The target is a CARD domain-containing protein from Oryzias melastigma.

Target sequence: MKDHEQQNSSLHTEKLRRKRLAFIEKVSHPTLNTLLLKMCQCGVITSSEEENIRAENHRSERARLLWDTVTNKGASSILIEKLKDEDEFCFEYLILNCSQF

Starting antibody Fv, numbered sequentially along each chain: VH: DVQLQESGPSLVKPSQTLSLTCSVTGDSITDEVWSWIRKFPGNRLEYMGYVFSERSTYYNPSLKSRISITRDTSKNQYYLDLNSVTTEDTATYYCANLQKGYWGQGTLVTVSA VL: DIVLTQSPATLSVTPGNSVSLSCRASQSTMSELHWYQQKSHESPRLLIKANTERASGIPSRFSGSGSGTDFTLSINSVETEDFGMYFCQQRKGRGLTFGGGTKLEIK

Predicted complex (target, then binder):
Amino acid sequence: MKDHEQQNSSLHTEKLRRKRLAFIEKVSHPTLNTLLLKMCQCGVITSSEEENIRAENHRSERARLLWDTVTNKGASSILIEKLKDEDEFCFEYLILNCSQF
Amino acid sequence: DVQLQESGPSLVKPSQTLSLTCSVTGDSITDEVWSWIRKFPGNRLEYMGYVFSERSTYYNPSLKSRISITRDTSKNQYYLDLNSVTTEDTATYYCANLQKGYWGQGTLVTVSA
Amino acid sequence: DIVLTQSPATLSVTPGNSVSLSCRASQSTMSELHWYQQKSHESPRLLIKANTERASGIPSRFSGSGSGTDFTLSINSVETEDFGMYFCQQRKGRGLTFGGGTKLEIK
Repeated sequence: MKDHEQQNSSLHTEKLRRKRLAFIEKVSHPTLNTLLLKMCQCGVITSSEEENIRAENHRSERARLLWDTVTNKGASSILIEKLKDEDEFCFEYLILNCSQF
Repeated sequence: DVQLQESGPSLVKPSQTLSLTCSVTGDSITDEVWSWIRKFPGNRLEYMGYVFSERSTYYNPSLKSRISITRDTSKNQYYLDLNSVTTEDTATYYCANLQKGYWGQGTLVTVSA
Repeated sequence: DIVLTQSPATLSVTPGNSVSLSCRASQSTMSELHWYQQKSHESPRLLIKANTERASGIPSRFSGSGSGTDFTLSINSVETEDFGMYFCQQRKGRGLTFGGGTKLEIK
């Protein structure tokens, strides 16, 4: 049971690994906070999850937790599309530059 | 293994719309950039554009009034529509995910009366 | 838009010899340059990414160099399987530009 779930998570994480790294690297603190609010408003994350993520003080740790919480729910596409609305430069970096080769 | 396969007509008449399908197997098309590239007789390559999502596309300015690139995530396919074709649109058309280095086999489309 | 000019248009070489293929960009965009190989009846294959990095599975006889506006693909000891077309490619914003290509053919 655990081995299958860990193996599936590992494969999914590898497919998104470069995008995850790019998000953590490039997302600004203000953009991250806006995305957090929007993910809660659209029902992707719960209020409890929002509070837990907001409790992370370091930008990179908060980014990591938001990304992982959203992607574990299969909602990465929603997060990425909202990123376009909030920071188109970061969005273009995410989809075009970090995924090269 | 991820595989891309172009499909569509091999012959299109001038002034018609060229419509091609790229079928993707072995991976989901979501959260990825999917491109169309064509190779003219004489071996010149032209980047035509991409689709990432319904809200995020790019079209080469040289084609912008004639081109549309769309996707269908339920079929795991994406599409090229090129309107008002002329004989100068005769080329081999490729679908590709350039970020991961995947290319289809290419399909030759001839535009002729 | 960036224009990528490749030279020579055709390069004839005897297997075993080494060659260099040139790609010149009309302006420097700080964008990284990529090289593709396309053999007859095949799809393009990525050879070199980011000016110098060989793609997975590419033999060490292929190497890339250059920066700014002048870039070079080098093939040491050309093998018979290397004949075909070679294209450089560079991204500017959301768009991509390919060079006109160099045909590598047997002498």

All structures and outcomes here are a model's predictions, plausible but untested by experiment.

## Round 1: CDR-H2 aromatics

The mutations are heavy-chain Y50F+F52A. Y50 rests on target L96, and F52 lies against target I80, F91 and I95. Predicted binding drops sharply, and the variant cannot be placed reliably. Stripping the ring from that hydrophobic patch is the likelier cause, though the lost hydroxyl may contribute.

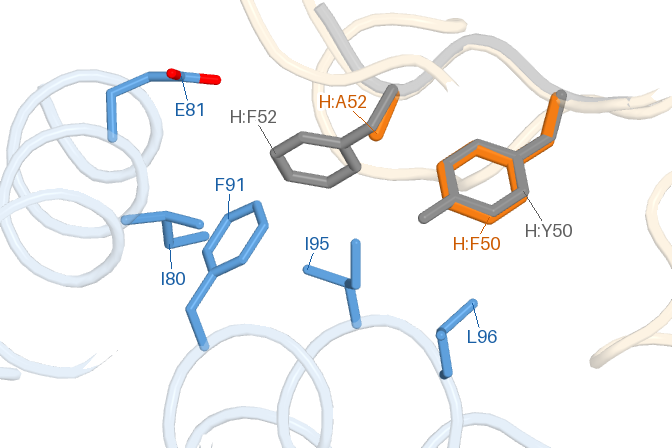
Heavy-chain Y50F+F52A overlaid on the earlier pose, with old side chains gray, new ones orange and target I80, F91, I95 and L96 blue. Only one of the repeated predictions is pictured each time, with dashes for its possible hydrogen bonds; the discussion ignores those that don't recur across predictions.

## Round 2: Heavy-chain 30 and 50

Heavy-chain T30F+Y50M replaces a threonine with no stable contact and the tyrosine on target L96. The variant likely binds far more loosely than the incumbent, still the starting design. No dependable pose emerges, so the contacts cannot say whether added bulk or the missing ring matters.

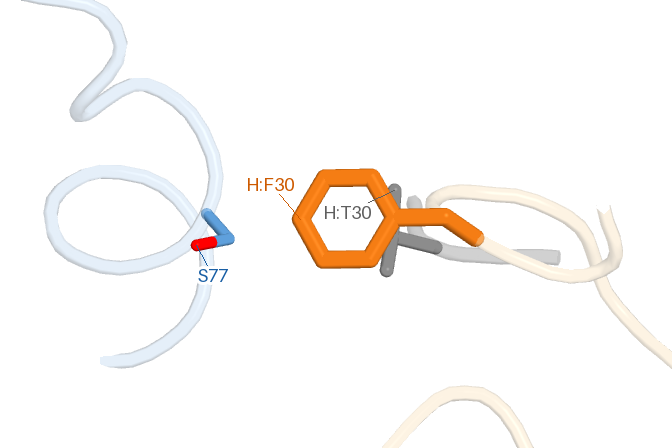
Heavy-chain T30F with target S77.

## Round 3: Two arginines

Heavy-chain R55Q comes with light-chain R91K. R55 forms salt bridges with target E81 and D85, while R91 only grazes target L96, N97 and Q100. A large impairment is probable. The model finds no convincing pose, plausibly because glutamine cannot balance the acidic pair's charge.

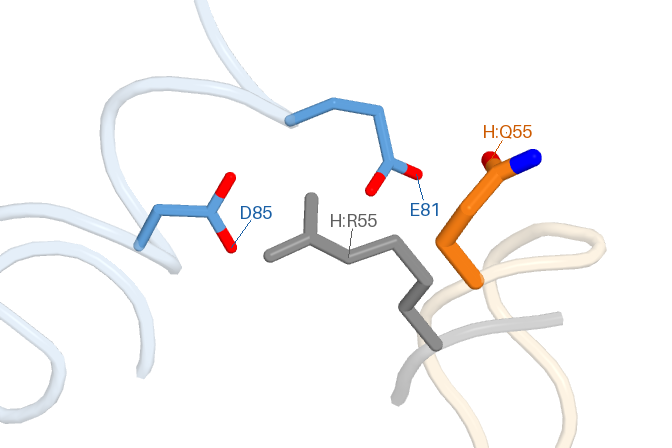
Heavy-chain R55Q with target E81 and D85.

## Round 4: Three loops

Heavy-chain S56A+G101T joins light-chain R91P. S56 sits against target K84 and F91, G101 brushes target F101, and R91 has only its glancing contacts. Modelled binding holds steady, and the incumbent stays.

The pose shifts: A56 keeps target K84, and heavy-chain D31, Y50 and F52 gain contacts, while light-chain R94 leaves target E92 and L96. Gains and losses may simply cancel.

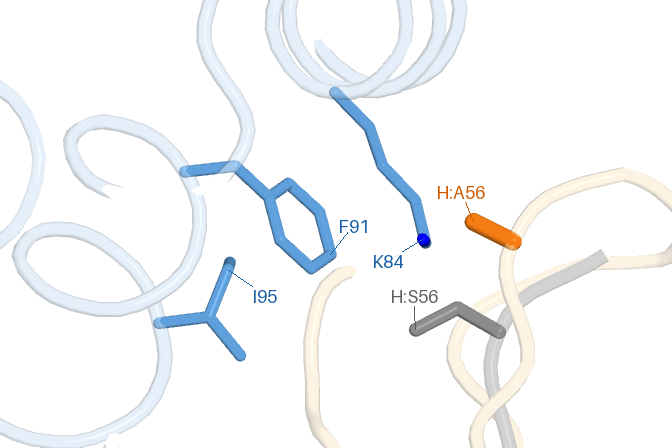
Heavy-chain S56A with target K84, F91 and I95.

## Round 5: A hydroxyl and an amide

Heavy-chain F52Y adds a hydroxyl to the ring on target I80, F91 and I95, and light-chain E53Q neutralizes a residue with no regular partner. Binding is likely tighter, and both mutations carry forward.

Y52 keeps the patch and also reaches target K19, while Q53 stays unengaged. Heavy-chain Q99 gains a hydrogen bond to the target I95 backbone, though heavy-chain E32 loses its salt bridge to target K19. Extending the ring's reach may help, but neither mutation is tested alone.

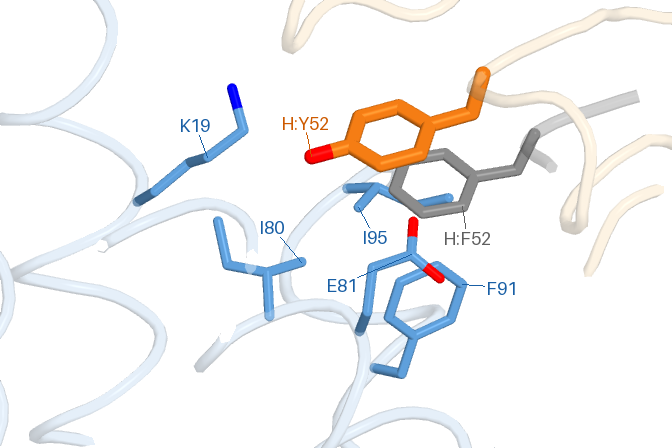
Heavy-chain F52Y with target K19, I80, F91 and I95.

## Round 6: Charges in CDR-H1 and CDR-H3

Next comes heavy-chain E32D+K100E. E32 now pairs with target K15, and K100 sits near the positive charges of target K15 and R18. This is a probable improvement, and it becomes the incumbent.

D32 preserves the salt bridge, while E100 lies against target K15 and pairs with R18. Turning repulsion into attraction is the likely benefit, apparently outweighing the hydrogen bonds lost between the heavy-chain backbone and target K15.

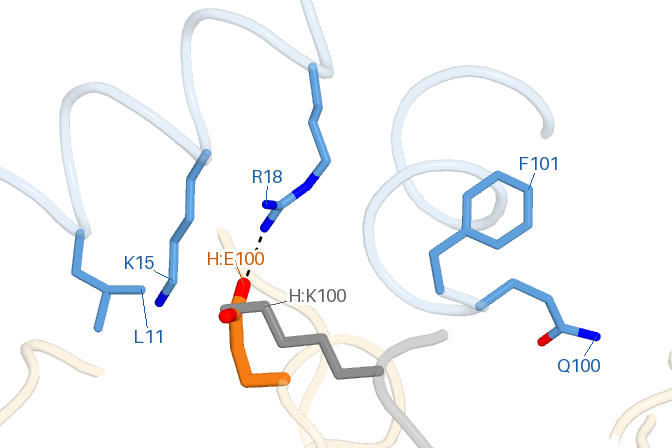
Heavy-chain K100E with target L11, K15 and R18.

## Round 7: Two small side chains

Heavy-chain S53H accompanies light-chain A50V. S53 just reaches target E81, and A50 has no lasting contact. Predicted binding falls, so neither is kept. H53 hydrogen-bonds to target E81 and V50 remains unengaged, which leaves the loss unexplained.

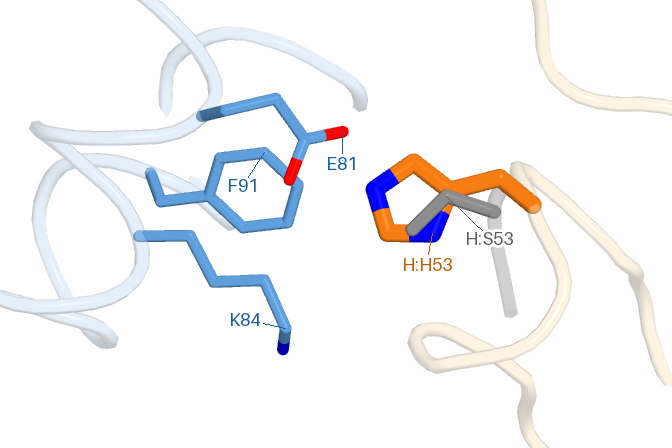
Heavy-chain S53H with target E81, K84 and F91.

## Round 8: Across the heavy-chain loops

In heavy-chain V33A+R55E+N97R, the outgoing valine covers target I95 and L96, the arginine bridges target E81 and D85, and the asparagine skims target K15. The variant is likely looser than the incumbent.

In a shifted pose, A33 touches only target I95, E55 faces target E81, and R97 approaches target K15. These like-charge pairings probably hurt, though their costs cannot be separated.

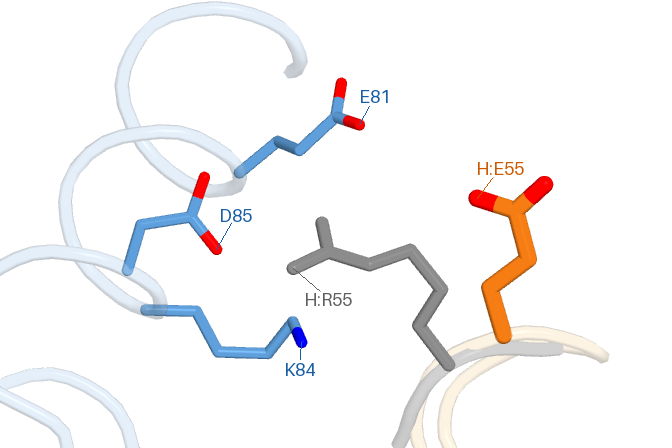
Heavy-chain R55E with target E81, K84 and D85.

## Round 9: Light-chain 32 and 92

Light-chain E32L+K92Y replaces two charged residues, neither in steady contact with the target. Computed binding is about unchanged, and the incumbent stands.

L32 now meets target Y93 and N97, Y92 meets target F89, and heavy-chain Q99 and light-chain R91 add hydrogen bonds. The contacts do not explain why this brings no gain.

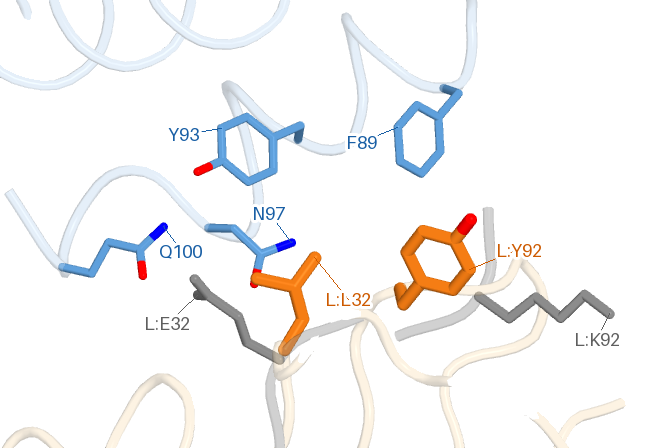
Light-chain E32L+K92Y with target F89, Y93 and N97, the old binder overlaid on the new pose.

## Round 10: Heavy-chain 27 and 52

Heavy-chain D27S+Y52I removes an aspartate that touches target L11 and pairs with K15, along with the ring on the hydrophobic patch. A severe impairment is probable.

S27 holds nothing, and I52 trades target I80 for L96. The pose moves, and heavy-chain R55 loses its salt bridge to target E81. Both the acid and the ring plausibly help seat the heavy chain.

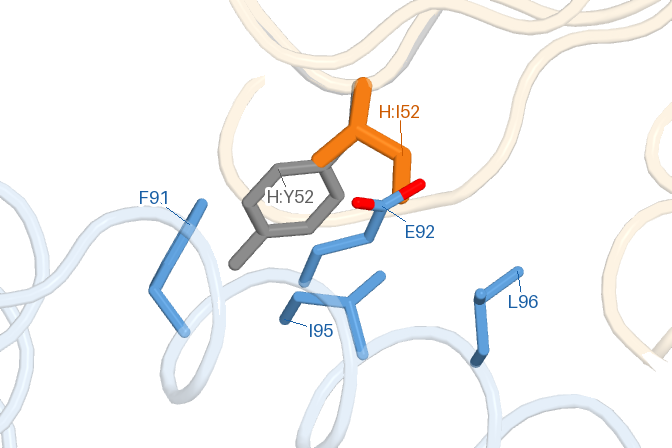
Heavy-chain Y52I with target F91, I95 and L96, the old binder overlaid on the new pose.

## Round 11: Two tyrosines

Heavy-chain Y50E+Y52H alters Y50, now on target I95 and L96, and Y52, on target I80, F91 and I95. Binding is expected to be weaker than the incumbent's.

E50 scarcely reaches target L96, H52 loses target I80, and light-chain R94 loses its salt bridge to target E92. Smaller, more polar side chains probably cover this greasy surface poorly.

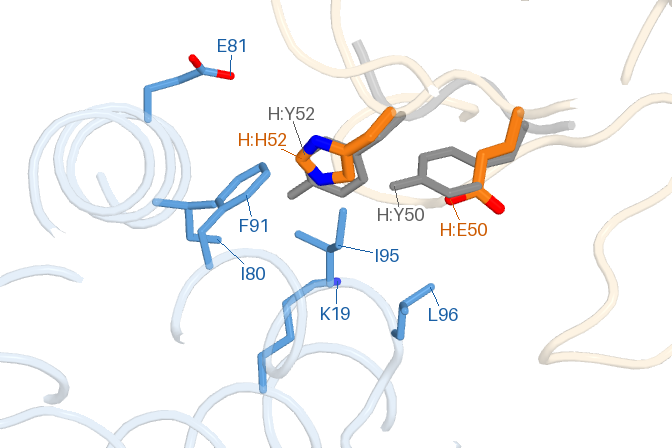
Heavy-chain Y50E+Y52H with target I80, F91, I95 and L96.

## Round 12: Light-chain 32, 34 and 92

Light-chain E32L+H34Y+K92Y revisits the two unengaged residues of round 9 and also changes H34, which leans on target F101. The result is a probable improvement, and all three carry forward.

L32 again meets target Y93 and N97, Y34 hydrogen-bonds to target N97, and Y92 has no stable partner. Heavy-chain Y50 gives up target L96 and hydrogen-bonds to E92, while heavy-chain Q99 gains contacts with target L94 and I95. Only H34Y separates this variant from round 9, so it seems to tip the balance, perhaps by adjusting how both chains sit.

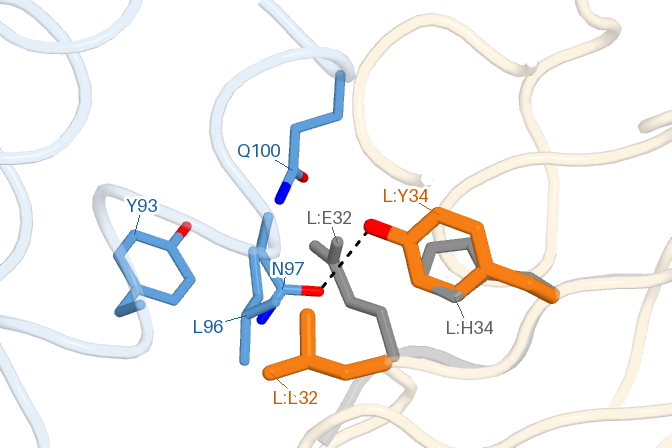
Light-chain E32L+H34Y with target Y93, L96 and N97, the old binder overlaid on the new pose.

## Round 13: Heavy-chain 33 and light-chain 34

Heavy-chain V33A trims the valine on target I95 and L96, and light-chain Y34H reverts the tyrosine bonded to target N97. Predicted binding stays level, and the incumbent is retained.

A33 keeps target I95, and H34 also bonds to target N97. Either ring can apparently supply that bond, so tyrosine's advantage may depend on context or be masked by the accompanying mutation.

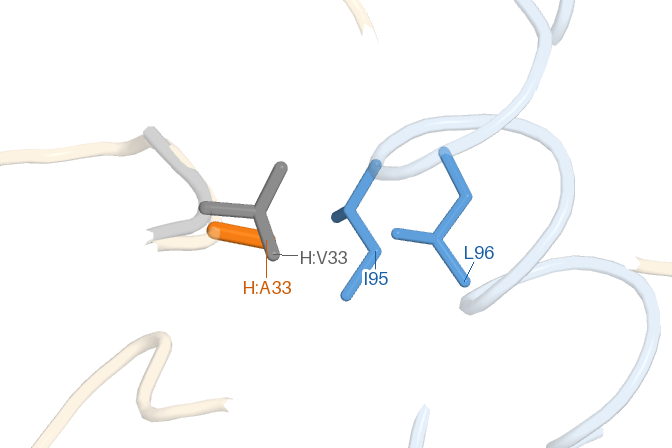
Heavy-chain V33A with target I95 and L96.

## Round 14: Heavy-chain 33 and CDR-L3

Heavy-chain V33A returns with light-chain G95N+L96V. G95 has no regular contact, while heavy-chain V33 and light-chain L96 both press on target L96. The variant is likely far looser than the incumbent.

A33 hardly reaches target I95 and L96, neither new light-chain residue engages, and heavy-chain Q99 loses hydrogen bonds to the backbone of target I95, C98 and S99. Since round 13 tolerates V33A, suspicion falls on the light-chain mutations, or on shortening both partners of target L96 together.

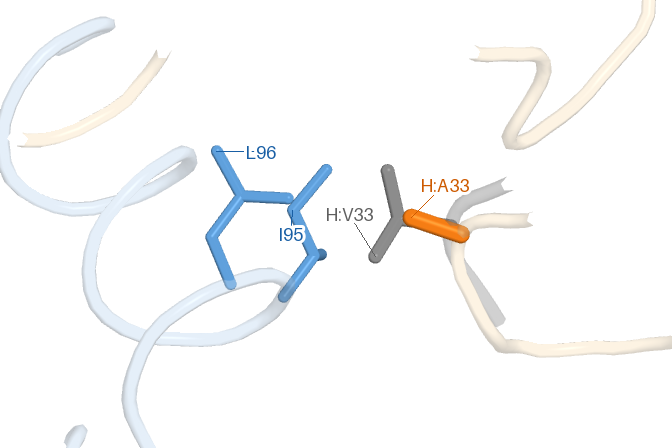
Heavy-chain V33A beside target I95 and L96.

## Round 15: Two aspartates and a serine

The mutations are heavy-chain D27W+D31K+S56N. D27 contacts target L11 and K15, D31 hydrogen-bonds to target S77 and, through its backbone, K19, and S56 bonds to target E81 while touching K84 and F91. A large impairment is probable, and the incumbent stays.

There is no trustworthy pose to inspect. Removing acids and adding lysine beside a basic helix is a plausible cause, though the added bulk could also matter.

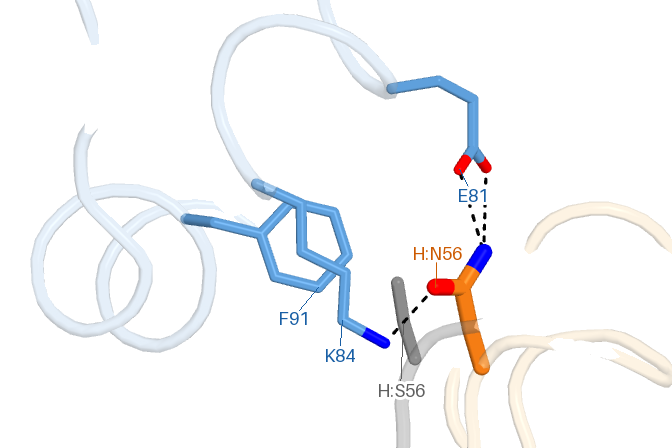
Heavy-chain S56N with target E81, K84 and F91.

## The resulting design

The best design is that of round 12, predicted to bind far better than the start. It carries heavy-chain E32D+F52Y+K100E and light-chain E32L+H34Y+E53Q+K92Y.

Final sequence: VH: DVQLQESGPSLVKPSQTLSLTCSVTGDSITDDVWSWIRKFPGNRLEYMGYVYSERSTYYNPSLKSRISITRDTSKNQYYLDLNSVTTEDTATYYCANLQEGYWGQGTLVTVSA VL: DIVLTQSPATLSVTPGNSVSLSCRASQSTMSLLYWYQQKSHESPRLLIKANTQRASGIPSRFSGSGSGTDFTLSINSVETEDFGMYFCQQRYGRGLTFGGGTKLEIK

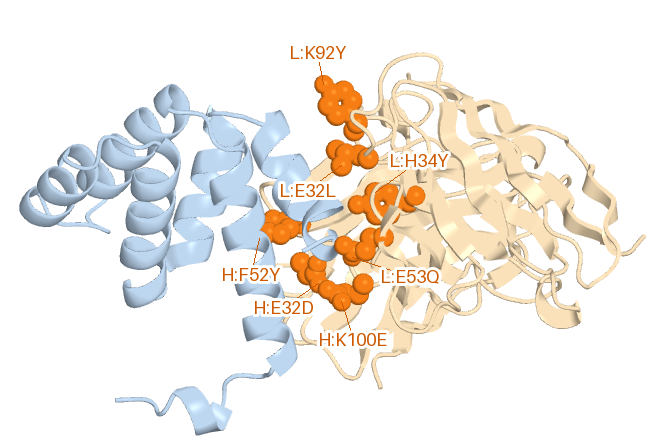
The final complex, with the target pale blue, the binder pale orange and side chains that differ from the start as orange spheres.

## What this target wants

The predictions favor matched charges around a hydrophobic center. Target K15 and R18 suit acids at heavy-chain 27, 32 and 100, while target E81 and D85 suit arginine at heavy-chain 55. Light-chain R94, never varied, pairs with target E88 and E92.

For the center, formed by target I80, F91, I95 and L96, the favored set is tyrosine at heavy-chain 50 and 52, a small hydrophobe at heavy-chain 33 and leucine at light-chain 96. Alongside, heavy-chain Q99, also unvaried, hydrogen-bonds along the target backbone. Target Y93 and N97 accommodate leucine at light-chain 32 combined with a hydrogen-bonding ring at light-chain 34.

The predictions disfavor like charges facing either charged patch, smaller replacements for the ring at heavy-chain 52, and trimming both aliphatic partners of target L96. Because mutations come in groups, these single-position preferences remain inferences, and extra contacts alone do not guarantee better predicted binding.